Interviewer: What is the target?

Designer: A 4-vinyl reductase (4VR) domain-containing protein from a Thermoprotei archaeon. The site is a largely helical surface, with hydrophobic side chains bordered by charged ones.

Interviewer: The target sequence is: MSFTLNDAKAMLSTAHEMFKSAGKAFLYYLGLGLGKRKAEEVAICTRIRDPLEYAVLWAQSMGWGEFAIRRSIGKVYVLARNLFECFREEAEEVSPEPRSQIFRGFLAGFLSRIWGKDVKVVEIKCTAKGDECCEFEITPS

The starting minibinder is: MNKEKFKEFLKLLSKAIGGFRGFQRLKEGLQKAILEVAKSPEDQKESLKDLYEAFKVAEKFFNS

How are its mutants judged?

Designer: Each is compared with the baseline, the best design so far. All structures and outcomes are computed predictions, not measurements.

Interviewer: Which binds more strongly, the baseline or F9->W with K15->A?

Designer: The baseline, by prediction. Binder F9 sits among target M11, F26, L27 and L30, and K15 forms a salt bridge with target D7. Tryptophan may be too bulky, and alanine cannot keep the bridge, but the mutant has no reliable pose to examine.

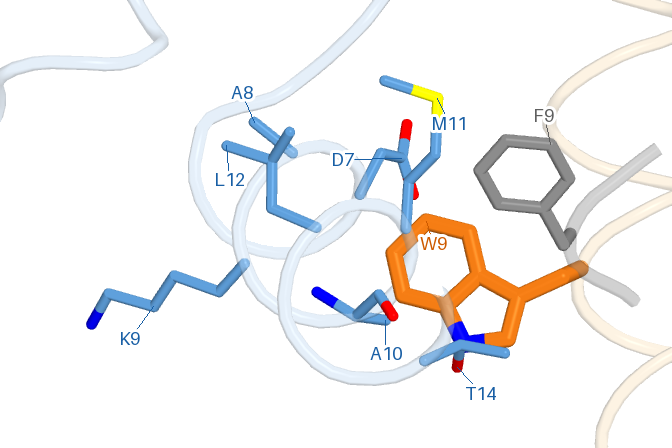
F9->W overlaid on the baseline pose near target A10, M11 and T14, with the old side chain gray, the new orange and target residues blue. Dashes in these pictures mark polar contacts in a single prediction; the description keeps to bonds found in a majority of the models.

Interviewer: Does L13->A with E36->R give the target a stronger partner?

Designer: No, a weaker one is predicted. Binder L13 lies against target M11 and L30, and E36 against target Y29. Alanine would remove hydrophobic surface and arginine reverses a charge, though the mutant's placement is too uncertain to blame either.

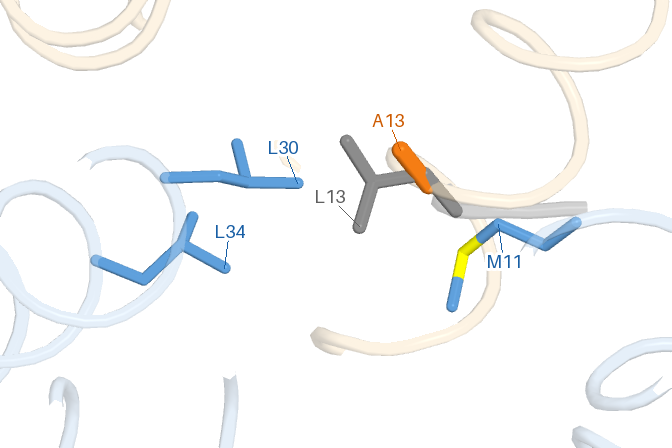
L13->A beside target M11, L30 and L34.

Interviewer: Does A16->M with Q24->E favour binding?

Designer: It is predicted to, and both edits enter the baseline. In the binder's first helix, A16 touches target F3 and makes a backbone hydrogen bond to W64. Methionine keeps both and also reaches target M11, W64, F84 and I102, apparently filling a hydrophobic pocket. Position 24 has no steady contact in either model, so methionine is the likelier contributor.

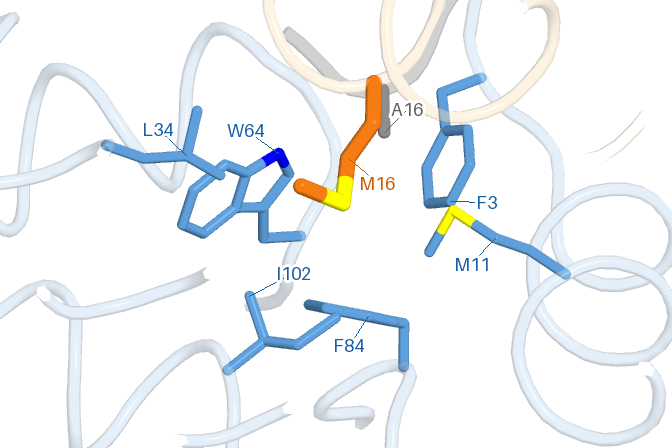
A16->M among target F3, M11, W64, F84 and I102.

Interviewer: Would F6->M with R25->K make the binder better?

Designer: Probably not; the prediction looks worse. Binder F6 touches target M18, F19 and F26, while methionine retains only M18. Lysine trades arginine's salt bridge with target E40 for one with E41 and loses the packing along G33, K36 and R37. Either loss could matter.

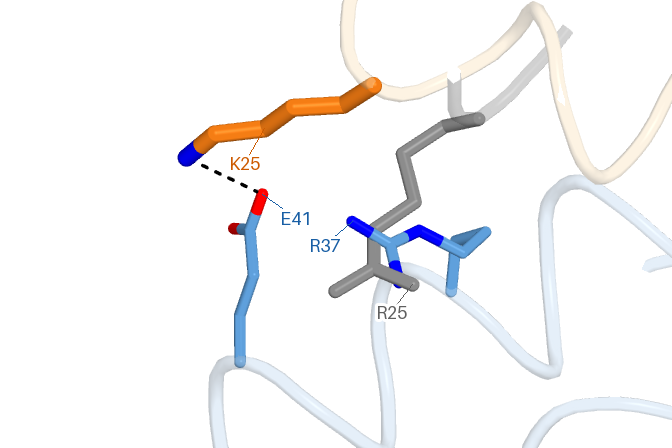
R25->K near target R37 and E41, with the old binder overlaid on the new pose.

Interviewer: How does L30->Q with A33->V rank?

Designer: The baseline is predicted to bind far more strongly. In the binder's second helix, L30 rests on target F26, and A33 grazes A25, F26 and Y29. Glutamine may be too polar there, or valine too wide; no dependable pose emerges to tell.

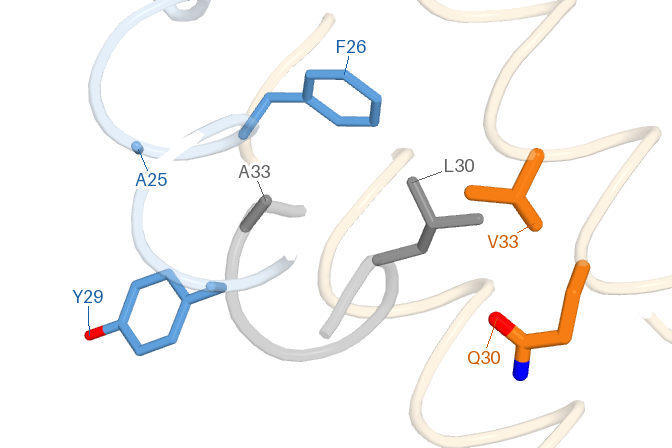
A33->V and L30->Q overlaid on the baseline pose near target A25, F26 and Y29.

Interviewer: Is L12->N with L13->F a stronger partner?

Designer: Yes, in the prediction, and both edits are kept. Binder L13 now touches only target L30, and the larger phenylalanine spans L30 and M11. Asparagine at 12 keeps target D7 and M11 but gives up A10. The ring may fill space better, while a polar residue may suit the neighbouring aspartate.

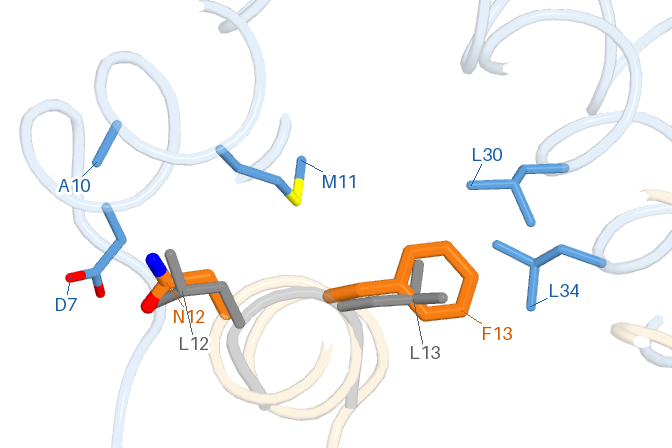
L12->N and L13->F beside target D7, A10, M11 and L30.

Interviewer: What does K15->Y with L51->M do for binding?

Designer: It disfavours binding in the model. Tyrosine gives up the salt bridge to target D7 and only brushes F3, and binder N12 also loses D7. In the third helix, methionine touches target F19 and F26 just as leucine does. The visible losses centre on D7, but the edits aren't separated.

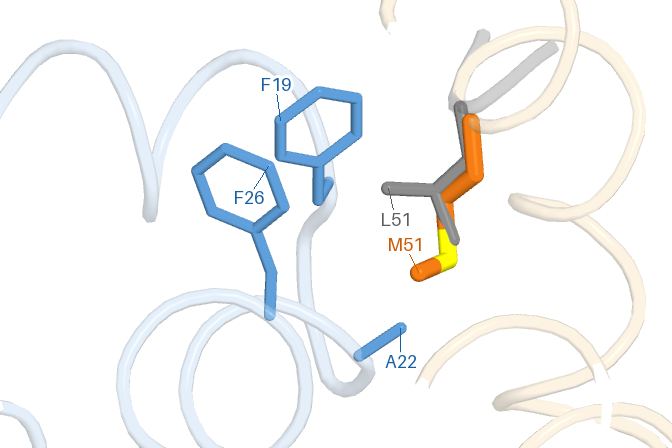
L51->M beside target F19, A22 and F26.

Interviewer: Would R25->I be an improvement?

Designer: Probably, yes; it is predicted to bind better and is carried forward. Arginine leans on target R37 and pairs with E40, whereas isoleucine settles against target L30, G33 and L34. Binder F20 also gains target L34 and K38, although some packing elsewhere is lost. Hydrophobic contact here seems worth more than the salt bridge.

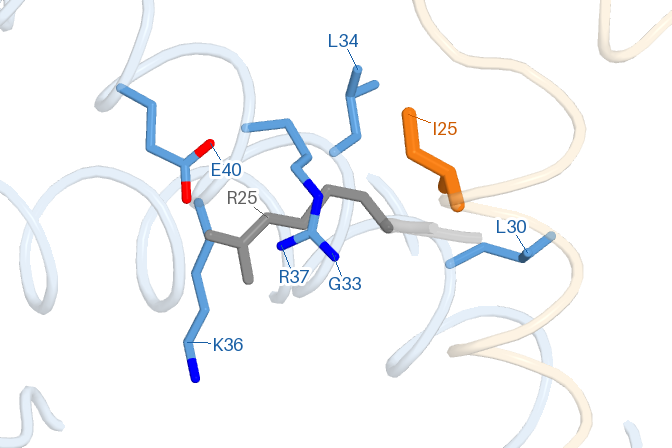
R25->I near target L30, G33, L34, R37 and E40.

Interviewer: Which binds more strongly, the baseline or E36->D with S47->I?

Designer: The mutant appears stronger in the prediction and becomes the baseline. The shorter aspartate loses target A25 but stays against Y29 and adds a hydrogen bond to it. Isoleucine exchanges serine's hydrogen bond to the target F19 backbone for packing against K20. Either could supply the gain.

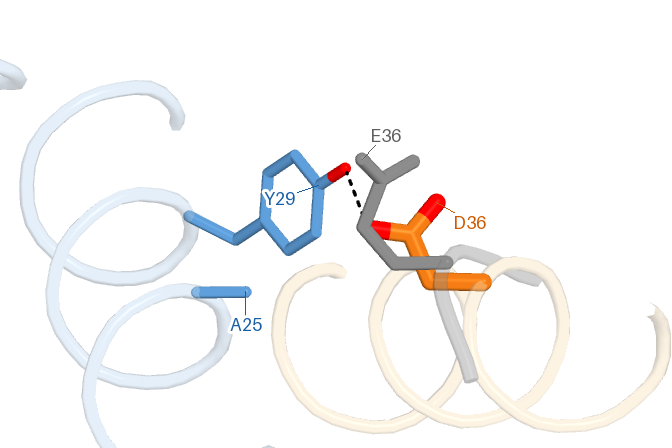
E36->D beside target A25 and Y29.

Interviewer: Does G29->A with A33->K make a stronger partner?

Designer: No, the model predicts a weaker one. Alanine at 29 firms up glycine's glancing contact with target F26, Y29 and L30. Lysine at 33, however, leaves target F26 for A22, and binder F6 and F9 lose target F19 and L30, respectively. A long, charged side chain may fit poorly there.

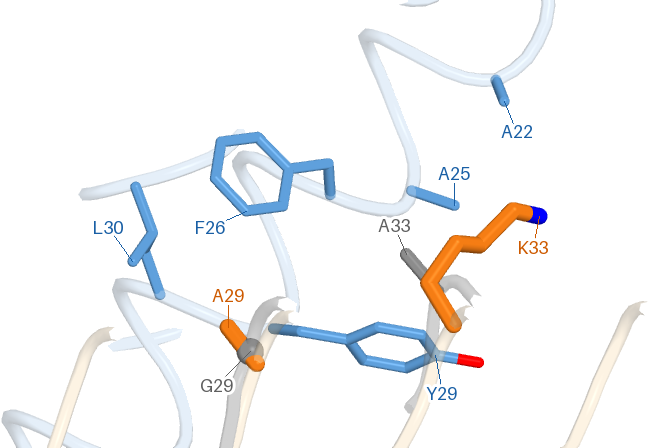
G29->A and A33->K near target A22, F26, Y29 and L30.

Interviewer: Does K32->L favour or disfavour binding?

Designer: Neither, by prediction, so lysine stays. Both side chains lie against target Y29, suggesting that lysine's hydrocarbon stem already offers what leucine would.

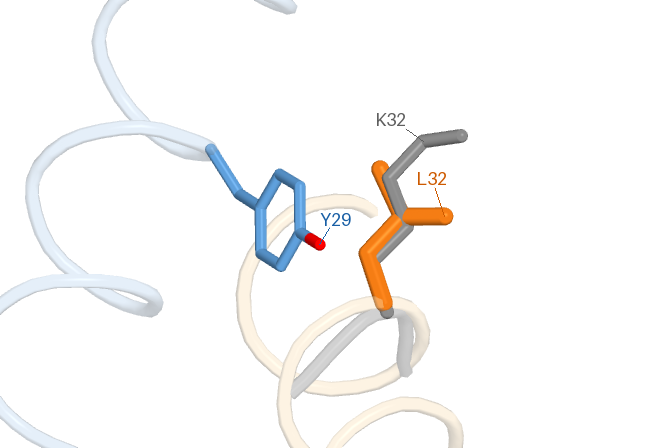
K32->L beside target Y29.

Interviewer: Would I17->T with G29->A improve the binder?

Designer: Probably not; predicted binding looks unchanged, and neither is kept. Threonine preserves isoleucine's contact with target L34, and alanine again meets target F26, Y29 and L30. Unless these edits cancel, alanine is tolerated, which casts suspicion on A33->K in the earlier pair.

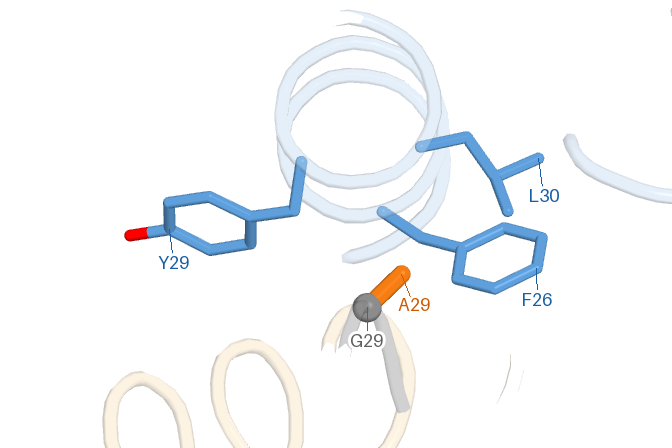
G29->A beside target F26, Y29 and L30.

Interviewer: How does M1->F with I25->F rank?

Designer: The baseline binds far more strongly in the prediction. Binder position 1 touches target M18 either way. At 25, the ring keeps target G33 and L34 but swaps L30 for R37, while binder R21 loses R37 and its salt bridge to E40. Phenylalanine may be too large for that spot, though it isn't tested alone.

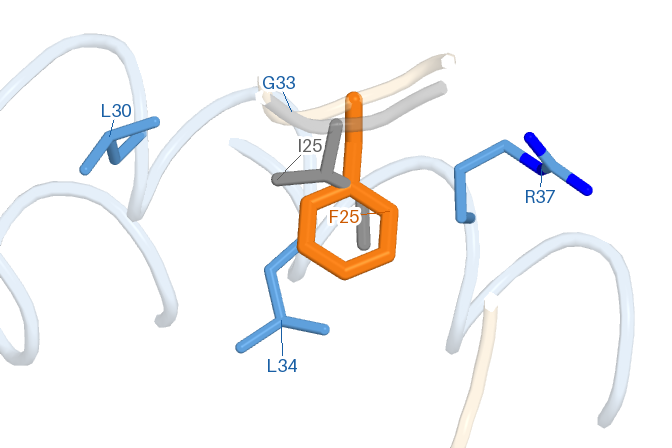
I25->F near target L30, G33, L34 and R37.

Interviewer: Does L26->M with D43->N give a stronger partner?

Designer: Yes, a stronger one is predicted, and both edits are adopted. Leucine touches target L30, while flexible methionine also reaches target F26, and binder F9 regains target L27. Position 43, in a loop, has no steady contact either way. Better packing is plausible, but removing a charge could also contribute.

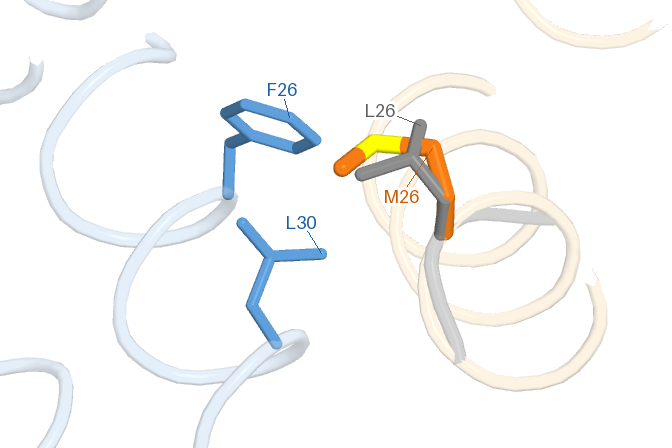
L26->M beside target F26 and L30.

Interviewer: How does M16->Y with F20->K affect binding?

Designer: It strongly disfavours predicted binding. Tyrosine touches target F3, M62 and W64 and hydrogen bonds to W64, but misses M11, F84 and I102. In the binder's loop, F20 lies against target L34, R37, K38 and E41, while lysine finds no lasting partner. Binder E28 also loses its salt bridge to target R37. Losing packing at both sites may explain the large drop.

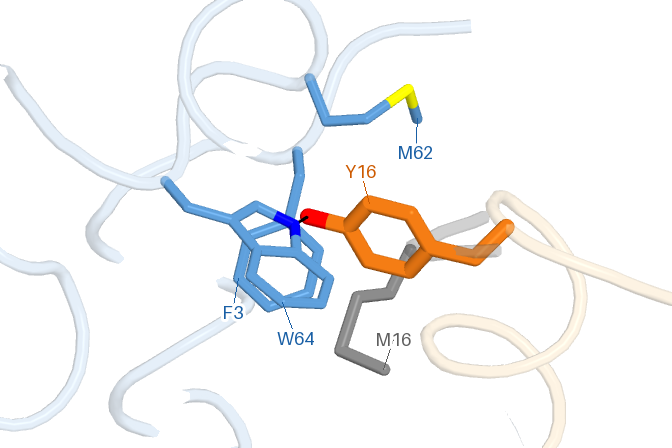
M16->Y near target F3, M62 and W64, with the old binder overlaid on the new pose.

Interviewer: Would N12->M with I25->V make it better?

Designer: Probably not; the predictions look alike, so the baseline stays. Methionine adds target A10 to D7 and M11. Valine loses target R37 but keeps L30, G33 and L34, suggesting a smaller branched residue suffices. Position 12 doesn't seem to need polarity.

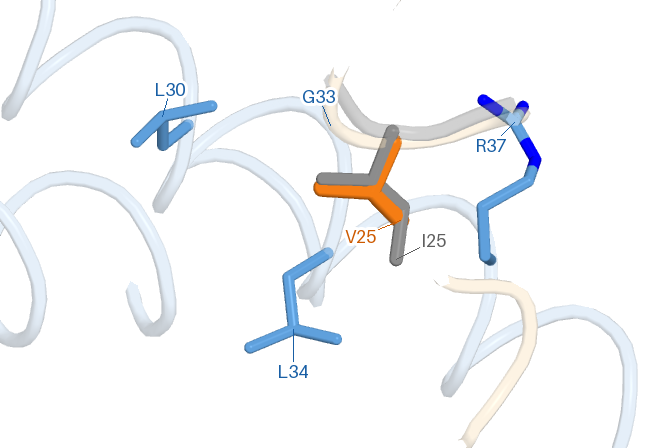
I25->V near target L30, G33, L34 and R37.

Interviewer: Which ranks higher, K15->Q or the baseline?

Designer: Neither; predicted binding is equivalent, and lysine remains. Glutamine loses the salt bridge to target D7 and only skims M1, F3 and D7. That bridge therefore seems dispensable here, and its loss alone is a poor explanation for the earlier alanine and tyrosine mutants.

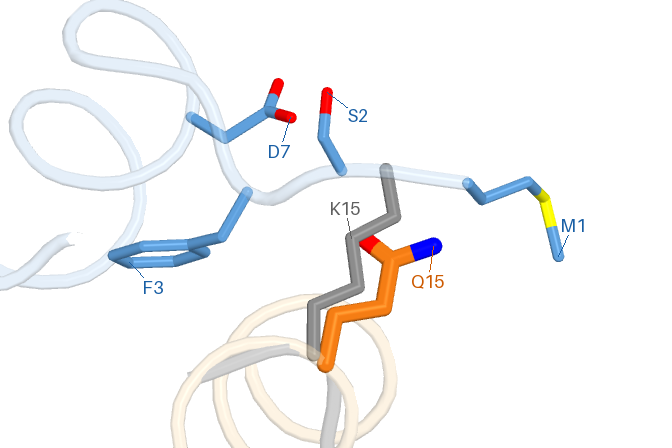
K15->Q near target M1, F3 and D7.

Interviewer: Is K5->S a stronger partner?

Designer: No, an equivalent one in the model, and it isn't kept. Serine drops the salt bridge to target E17 and makes only light contact with T14 and M18. Water may compete with that charge pair, leaving it little net value.

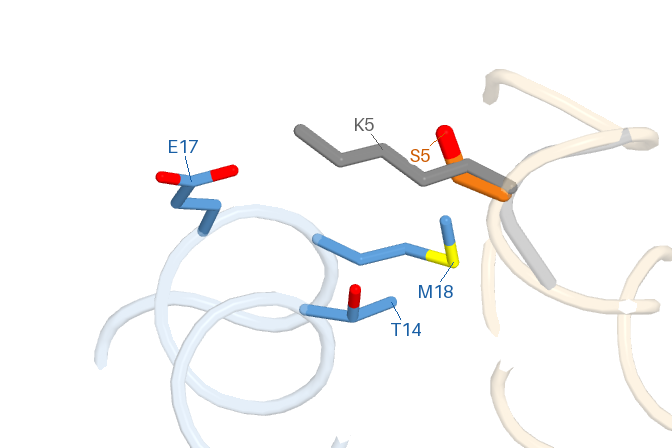
K5->S near target T14, E17 and M18.

Interviewer: Does F9->W with M16->D favour binding?

Designer: It is predicted to disfavour it heavily. Tryptophan keeps target M11 and T14 and gains A10, but loses F26, L27 and L30. Aspartate abandons methionine's hydrophobic pocket and sits near target D7, where like charges repel. Both changes look costly, though their shares are unknown.

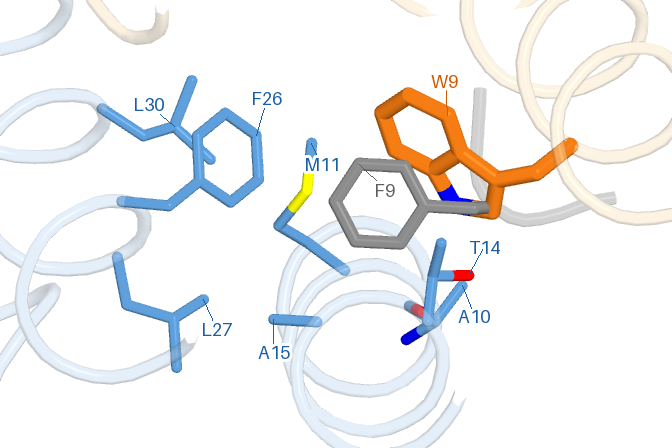
F9->W near target A10, M11, T14, F26, L27 and L30.

Interviewer: Which design is best overall?

Designer: The one carrying L12->N, L13->F, A16->M, Q24->E, R25->I, L26->M, E36->D, D43->N and S47->I. It is predicted to bind far better than the start, with a confidently modelled interface.

Its sequence is: MNKEKFKEFLKNFSKMIGGFRGFEIMKEGLQKAILDVAKSPENQKEILKDLYEAFKVAEKFFNS

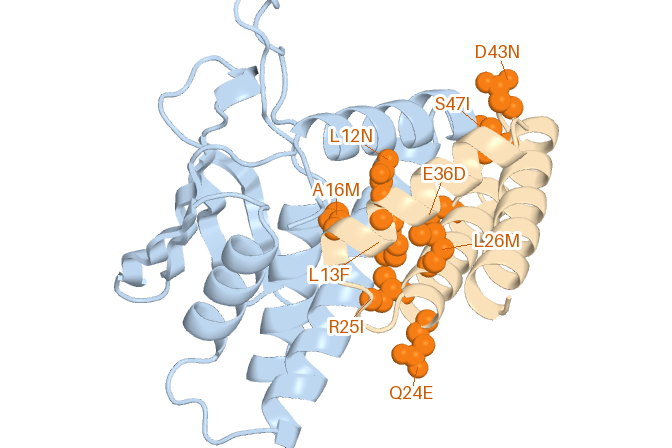
The final complex, with the target pale blue, the binder pale orange and side chains that differ from the start as orange spheres.

Interviewer: What does this target want from a binder?

Designer: The predictions favour well-fitted hydrophobic side chains, although most evidence comes from paired edits. They favour methionine at binder 16, reaching target F3, M11, W64, F84 and I102, and isoleucine or valine at 25, against target L30, G33 and L34. Phenylalanines at 6, 9, 13 and 20, with M26, L30 and a small A33, cover the surface from target M11 and F19 through F26 to L34. Binder D36 adds a hydrogen bond to target Y29.

The lysines at binder 5, 15 and 32 each look replaceable. The predictions argue against tryptophan at 9, tyrosine or aspartate at 16, phenylalanine at 25, and charged or polar replacements at 20, 30 and 33.